# Fitting a nanobody to NrdH-redoxin

How can a binder grip a small patch that mixes oily side chains, charges of both signs and exposed backbone? Each calls for a different partner, and the partners must fit side by side. That is the problem posed by this site on NrdH-redoxin from Chloroflexota. All structures and binding outcomes here are computed, not measured.

Target sequence: MARSFPVGRVDLSKEVVKLRKVKLYALSTCGWCRKTKRFLDANNVDYEYEYVDLLTGNDKVRALAEVEQYNPRKSFPTVVVQNGDTHVVIGYKESRLREVLGL

Starting nanobody: QVQLQESGGGLVQAGGSLRLSCAASGSVFRMSNMGWYRQAPGKQRELVAHSISEDNIKYADSVKGRFTISRDNAKNTVYLQMNSLKPEDTAVYYCNALLQLDEDYGRYYWGQGTQVTVSS

This is the structural model for those sequences.
Amino acid sequence: MARSFPVGRVDLSKEVVKLRKVKLYALSTCGWCRKTKRFLDANNVDYEYEYVDLLTGNDKVRALAEVEQYNPRKSFPTVVVQNGDTHVVIGYKESRLREVLGL
Amino acid sequence: QVQLQESGGGLVQAGGSLRLSCAASGSVFRMSNMGWYRQAPGKQRELVAHSISEDNIKYADSVKGRFTISRDNAKNTVYLQMNSLKPEDTAVYYCNALLQLDEDYGRYYWGQGTQVTVSS
Repeated sequence: MARSFPVGRVDLSKEVVKLRKVKLYALSTCGWCRKTKRFLDANNVDYEYEYVDLLTGNDKVRALAEVEQYNPRKSFPTVVVQNGDTHVVIGYKESRLREVLGL
Repeated sequence: QVQLQESGGGLVQAGGSLRLSCAASGSVFRMSNMGWYRQAPGKQRELVAHSISEDNIKYADSVKGRFTISRDNAKNTVYLQMNSLKPEDTAVYYCNALLQLDEDYGRYYWGQGTQVTVSS
């Protein structure tokens, strides 16, 4: 049985992920962050997340710089959706998330 | 308005000591993930000391054994005790902390910085 290589990387699921990227910047101690993560999970959204309050050193500096380019106040939660355009959802906003994510 | 404000910087001779303070103004539900960073002219901002919690503290190798981070939770204040200072410690020192004003919402704040100058 041959092990799939990157040649199989152009499967449709990976191309869908590349067409849309969703990232949640969160704090592990924040109620709105927990609600946002629960919402994304409940709707089976394919996303990446980071608990920025659990990062140290260079990872913390990098993550804060990333958040700042989308949200200068560096507040949480911040969801960034990239699907050709960039959409930023700050705070716990289910209606806006549904709109941006096509739910 | 919640802010972080550093104090305690200044000019000191090599071998001397300084104590920096960074206080959150206003009523804060939780202050955590506190750290001190520094930036010398022409260099990138670097971590000096980071207190994720009272039991989880990290220091840059260049300051280990000379600098101590501590906190006073009742005052929402973080300190940096700097001993055995060297000219290469000269920089603007910034504090950074996560401030939550309630259980739902949090934001990282940077202080405005305080200059530390160590003369040889």

Residues are numbered sequentially along each chain, not by an antibody scheme. The site spans target loop residues such as L27, T29, C30 and R73 to F76, and helical ones such as W32, V52, D53, K60 and L64. Each trial mutates the best design so far and is compared with it.

## Trial 1: Q100R

Problem: Binder Q100, in the CDR3 loop, hydrogen bonds to the side chain and backbone of target T29. What happens with arginine here?

Solution: Predicted affinity is lower, and the binder has no reliable placement. A long, positively charged side chain may suit this spot poorly. The starting design stays.

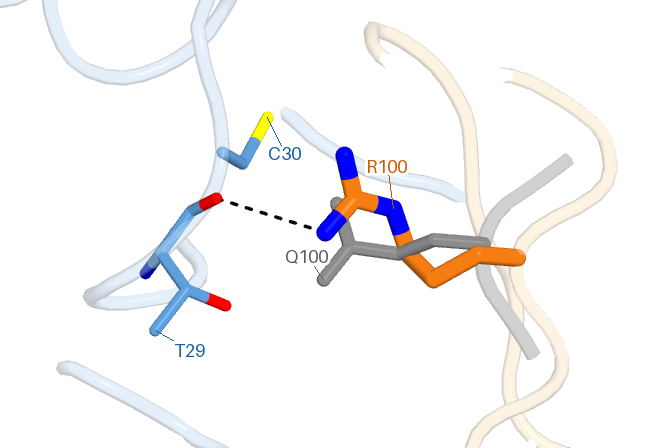
Q100R near target T29 and C30, with the old side chain gray, the new one orange and target residues blue. In every panel, a dashed line is a polar contact in that particular model; the text goes by what most predictions agree on, which may be fewer bonds.

## Trial 2: G106L

Problem: In CDR3, G106 makes a backbone-to-backbone hydrogen bond with target F76. How does leucine fare in its place?

Solution: Predicted affinity is much lower, with no trustworthy model of the complex. Glycine allows close approach and unusual backbone angles, and leucine probably denies one or both. The mutation is dropped.

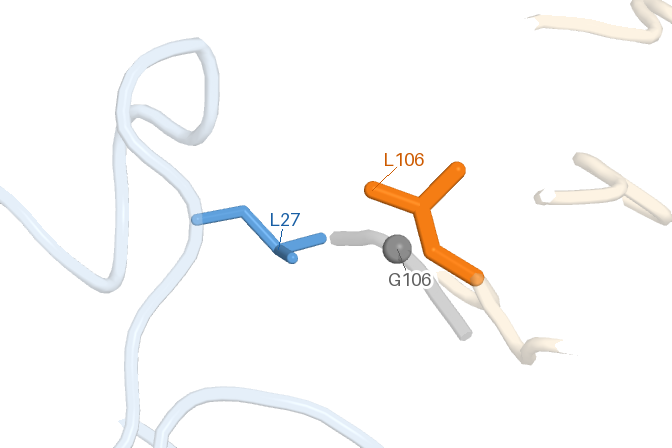
G106L beside target L27.

## Trial 3: Y108S

Problem: The CDR3 residue Y108 rests against target V52, K60, L64 and F76, and its backbone bonds to that of K74. What does shrinking it to serine do?

Solution: The change brings much higher predicted affinity. S108 keeps the backbone bond but none of the ring's contacts. Elsewhere, binder R30 reaches target T29, binder Y37 meets target V61, and binder N33 bonds to the backbone of target L55. Binder H50 and Q100 lose hydrogen bonds, while binder R107 is no longer close to the like charge of target R73. The ring may have been propping the proteins apart, so that removing it lets the binder settle. Y108S is carried forward.

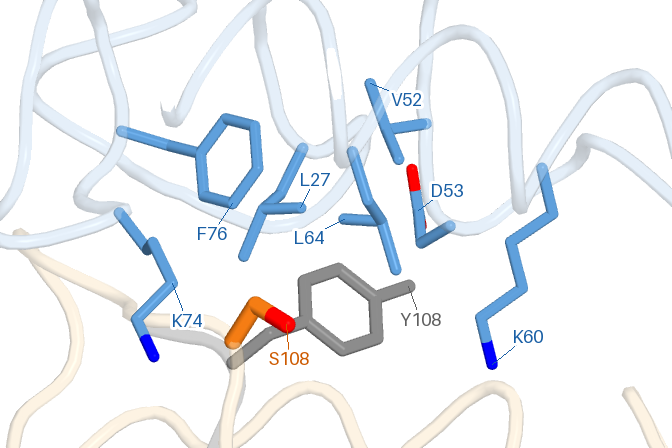
Y108S with target V52, K60, L64, K74 and F76.

## Trial 4: K58N

Problem: Binder K58, in CDR2, only grazes target T56. Does asparagine make a difference?

Solution: Predicted affinity is higher. N58 has no lasting contact with the target, so the contacts do not explain the gain, though removing a positive charge near a lysine-bearing surface might help. The best design so far now carries Y108S+K58N.

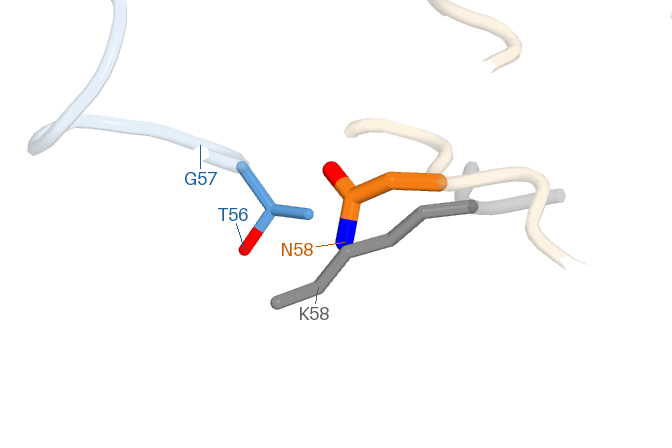
K58N near target T56 and G57.

## Trial 5: L98K+Y105F

Problem: In CDR3, L98 lies against target L27, V52 and D53, and Y105 against target W32 and S75. What follows when they become lysine and phenylalanine?

Solution: The pair has much lower predicted affinity and no dependable docking. Putting a charge against leucine and valine is a plausible cause, but this trial alone cannot separate the mutations. Neither is kept.

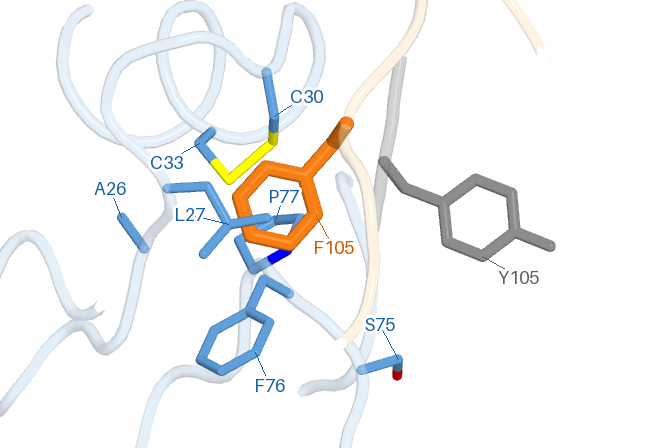
Y105F, with the variant laid onto the earlier design's pose, near target C30, S75 and F76.

## Trial 6: L98Y+E103D

Problem: Binder L98 touches target L27, V52 and D53, while E103, also in CDR3, shares a backbone hydrogen bond with target G31. How do tyrosine and aspartate compare?

Solution: Predicted affinity ends up much lower, and the binder docks differently. Y98 now meets target Y70 and V88, bonding to the backbone of Y70, and D103 merely brushes target R73 and I90. The ring may be too large for leucine's place, although E103D could contribute. Both are discarded.

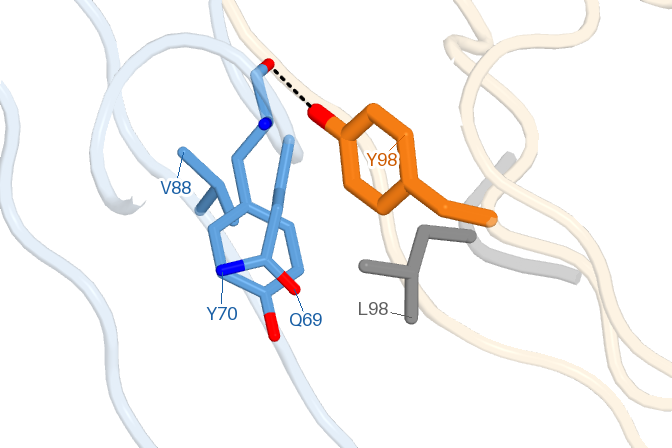
L98Y, with the old binder laid onto the new pose, near target Q69, Y70 and V88.

## Trial 7: G106A

Problem: Binder G106 pairs its backbone with that of target F76. What is the effect of adding just a methyl group?

Solution: Even alanine gives much lower predicted affinity and leaves the binding mode uncertain. Together with the leucine result, this suggests that the position needs glycine's tiny size or its flexibility. G106 stays.

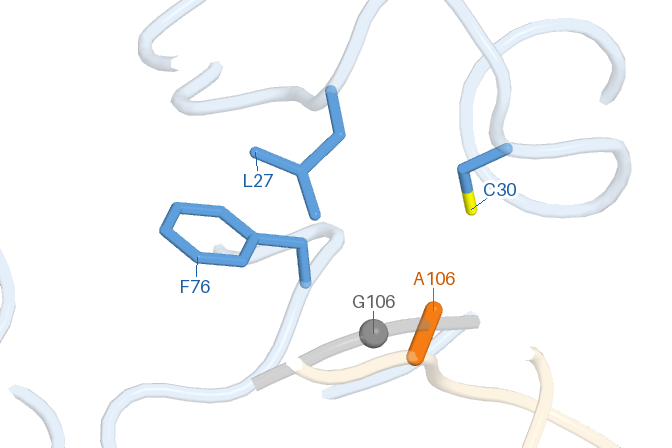
G106A with target L27, C30 and F76.

## Trial 8: L98H+Q100W

Problem: Binder L98 sits against target L27, V52 and D53. Binder Q100 now hydrogen bonds to target T29 and touches T29 and C30. What do histidine and tryptophan bring?

Solution: They bring much lower predicted affinity, and no convincing complex emerges. Either rigid ring could crowd the interface, and histidine is also more polar than leucine. The cause cannot be assigned, and the pair is dropped.

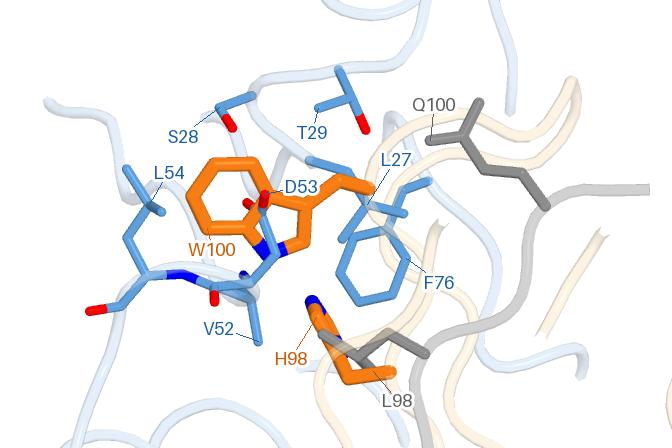
L98H+Q100W, laid onto the earlier design's pose, near target L27, T29, V52 and D53.

## Trial 9: Q100M

Problem: Methionine is about as long as glutamine but lacks its amide. How does it do at binder position 100, where glutamine bonds to target T29 and touches C30?

Solution: Predicted affinity is about the same. M100 lies against target T29 and C30 without the hydrogen bond. Binder Y37, L47 and L98 gain contacts with target L64, T56 and F76, respectively, while binder R30 and N33 lose some. The bond to T29 seems dispensable, so arginine's earlier result more likely reflects size or charge. The best design so far is unchanged.

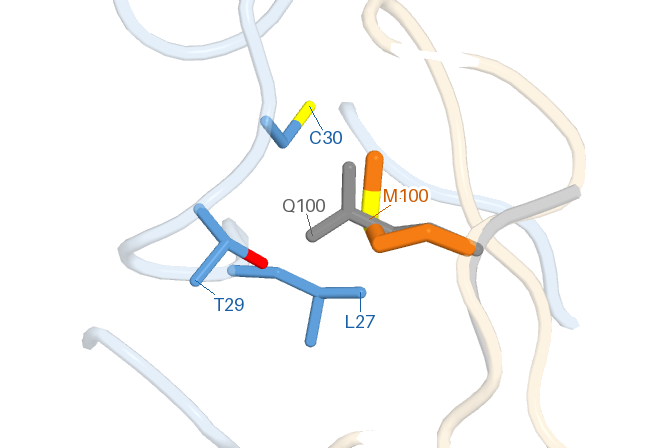
Q100M beside target L27, T29 and C30.

## Trial 10: N96S+R107S

Problem: In CDR3, N96 hydrogen bonds to target K60, while R107 bonds to the backbone of target R73 and leans on K74 and S75. What if both become serine?

Solution: Much lower predicted affinity results. S96 still bonds to target K60, but S107 retains only the contact with S75. Binder S108 gains a contact with target K74, and binder W110 loses its bond to target E68. Losing arginine's reach along the target loop may matter, though neither mutation is isolated. Neither is adopted.

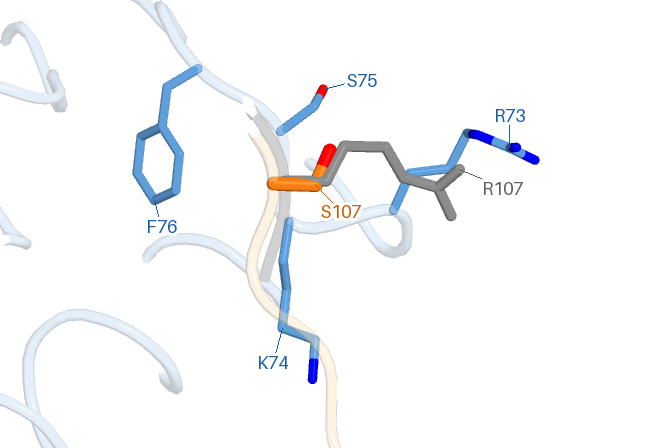
R107S alongside target R73, K74, S75 and F76.

## Trial 11: N96I

Problem: Binder N96 offers its amide to target K60. How does a nonpolar isoleucine perform there?

Solution: With isoleucine, predicted affinity is much lower. I96 touches target L64, and binder H50 gains contact with K60, but the bond from position 96 to that lysine is gone. Binder N33 also loses bonds involving target V52, L55 and K60. A branched, oily group probably disturbs the polar network around the lysine. N96 remains.

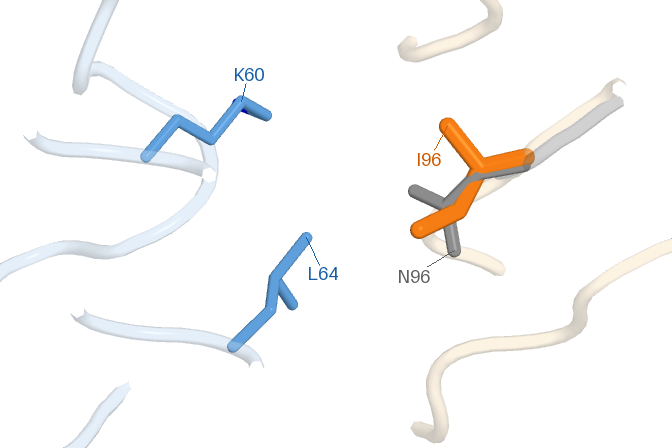
N96I near target K60 and L64.

## Trial 12: Y105F

Problem: Binder Y105 contacts target W32 and S75. What does removing only its hydroxyl do?

Solution: Predicted affinity is essentially unchanged. F105 keeps the contact with target W32 but not S75, and binder R107 gains one with target R73. The ring appears to be enough, which points to L98K as the main cause of the loss in trial 5. Y105F is not carried forward.

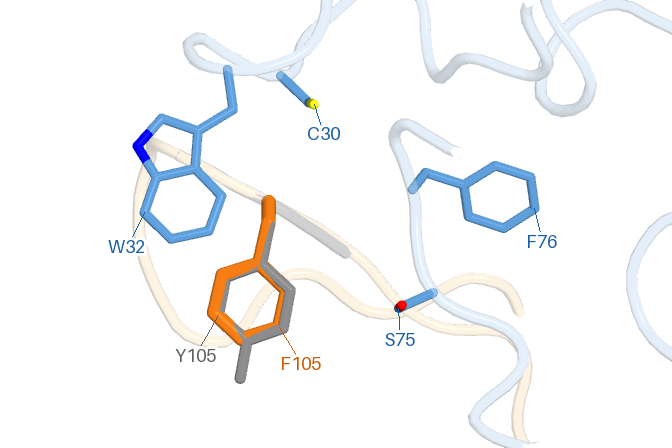
Y105F with target C30, W32, S75 and F76.

## Trial 13: N33D+Q100M

Problem: Binder N33, in CDR1, touches target D53 and K60, hydrogen bonding to K60 and to the backbones of V52, D53 and L55. Binder Q100 bonds to target T29 and touches C30. How do aspartate and methionine fare together?

Solution: This combination has higher predicted affinity. D33 stays against target D53 and trades the hydrogen bond network for a salt bridge with K60, while M100 touches target C30. Binder S32 gains a bond to target D53, and binder Y37 and L47 meet target L64 and T56, though binder W110 loses its bond to E68. Since Q100M alone made little difference, the new charge pair is the likely source of the gain, although N33D is not tested by itself. Both mutations join Y108S+K58N.

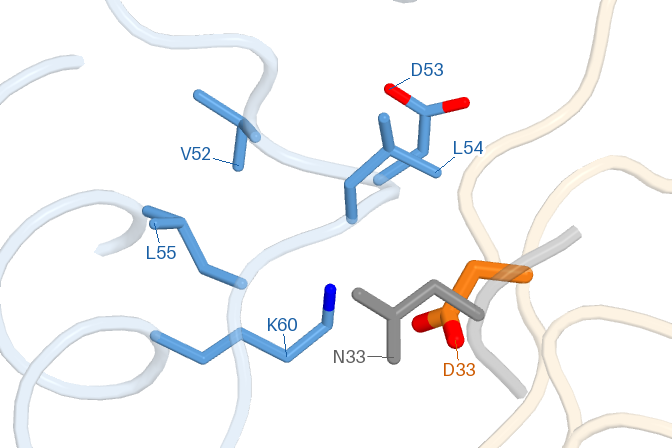
N33D among target V52, D53, L54, L55 and K60.

## Trial 14: D104E+G106I

Problem: In CDR3, D104 touches target W32 and forms backbone bonds with G31 and W32, while G106 pairs with target F76. What happens with glutamate and isoleucine?

Solution: Predicted affinity falls much lower, and the binder's position is unresolved. The earlier replacements of G106 make isoleucine the likely cause, leaving the effect of D104E unknown. Both are set aside.

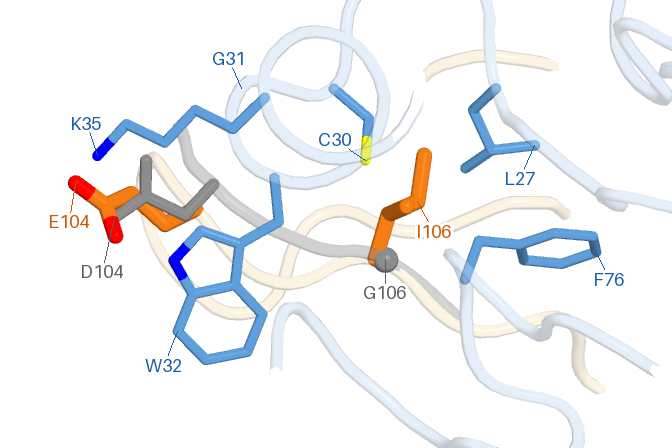
D104E+G106I, laid onto the earlier design's pose, near target G31, W32 and F76.

## Trial 15: R30H

Problem: Binder R30, in CDR1, hydrogen bonds to target T29. How does histidine compare?

Solution: There is little change in predicted affinity. H30 touches target T29 without the bond, while binder S32 bonds to T29 and binder M100 gains contacts with target L27 and T29. These neighbors may make up the difference. R30 is retained.

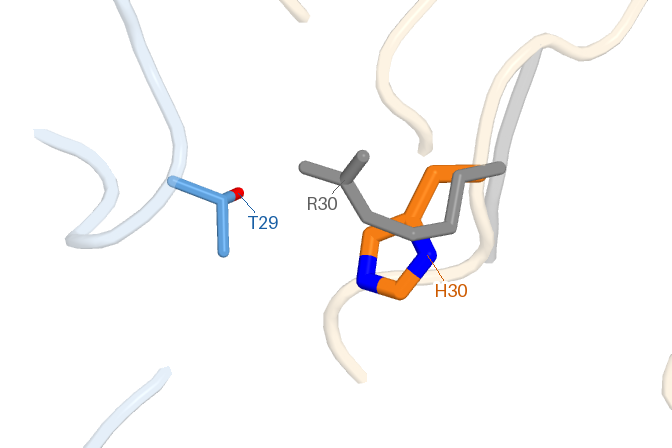
R30H next to target T29.

## Trial 16: D33Q

Problem: Binder D33 touches target D53 and forms a salt bridge with K60. What does glutamine do here?

Solution: Glutamine leaves predicted affinity much lower, with no well-defined complex. It cannot form the salt bridge, but neutral asparagine docked here too, so the extra length probably matters as well. D33 stays.

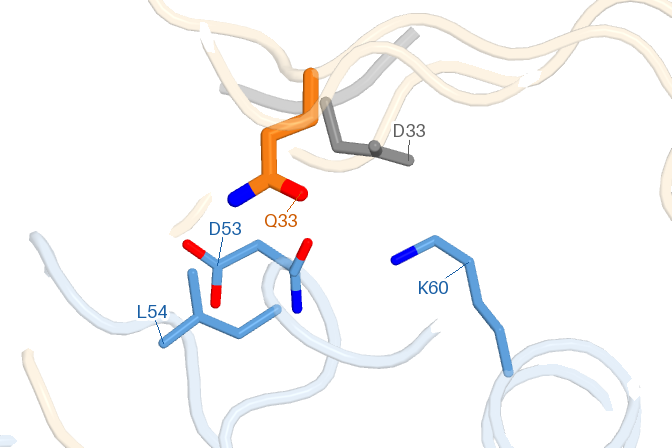
D33Q, laid onto the earlier design's pose, near target D53, L54 and K60.

## Trial 17: L98Q

Problem: Binder L98 now nestles against target L27, V52, D53 and F76. What comes of a polar side chain of similar size?

Solution: Predicted affinity is much lower, and no credible placement is found. An amide is probably costly to bury among these mostly hydrophobic residues. This single mutation supports the suspicion that position 98 contributed to the losses with lysine, tyrosine and histidine. L98 is kept.

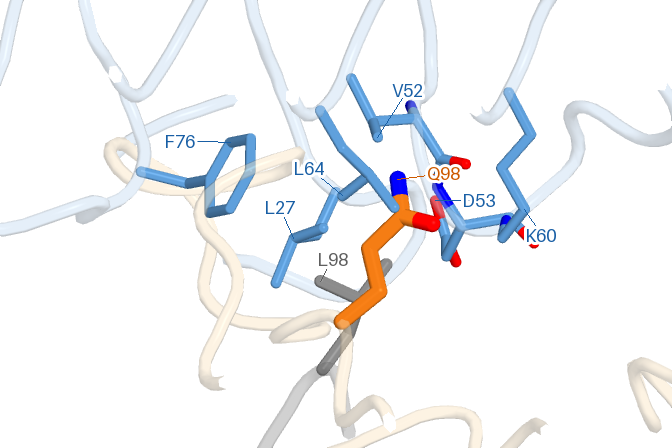
L98Q, laid onto the earlier design's pose, with target L27, V52, D53 and F76.

## The resulting design

The overall best is the design from trial 13, carrying N33D+K58N+Q100M+Y108S. Its predicted affinity is much higher than the starting nanobody's, and its interface is modelled with confidence.

Final sequence: QVQLQESGGGLVQAGGSLRLSCAASGSVFRMSDMGWYRQAPGKQRELVAHSISEDNINYADSVKGRFTISRDNAKNTVYLQMNSLKPEDTAVYYCNALLMLDEDYGRSYWGQGTQVTVSS

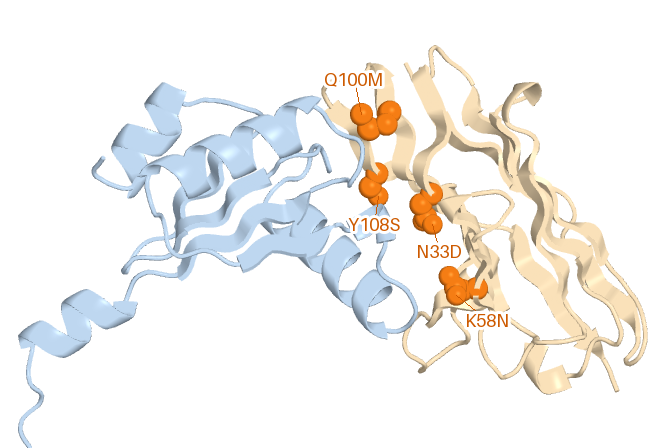
The whole final complex, with the target pale blue, the binder pale orange and the side chains that differ from the start as orange spheres.

## What this target wants from a binder

The predictions favor a CDR3 whose backbone pairs with the target's: binder E103 and D104 with target G31 and W32, G106 with F76, and S108 with K74. Position 106 appears to need glycine, and position 108 does far better with small serine than with tyrosine.

Among side chains, they favor leucine at binder position 98, against target L27, V52 and F76, and a short acid at 33, facing target K60. Asparagine is preferred to isoleucine at 96 and to lysine at 58, while the case for arginine at 107 rests on a paired mutation. Binder Y37, L47, H50, I52 and W110 cover the target between L54 and L64, but their importance is untested. There is latitude at binder positions 30 (arginine or histidine), 100 (glutamine or methionine) and 105 (tyrosine or phenylalanine).

The predictions argue against any side chain at 106, a polar or ring-shaped one at 98, glutamine at 33, an oily branch at 96 and arginine at 100. They also show that a residue with many contacts can still be worth replacing.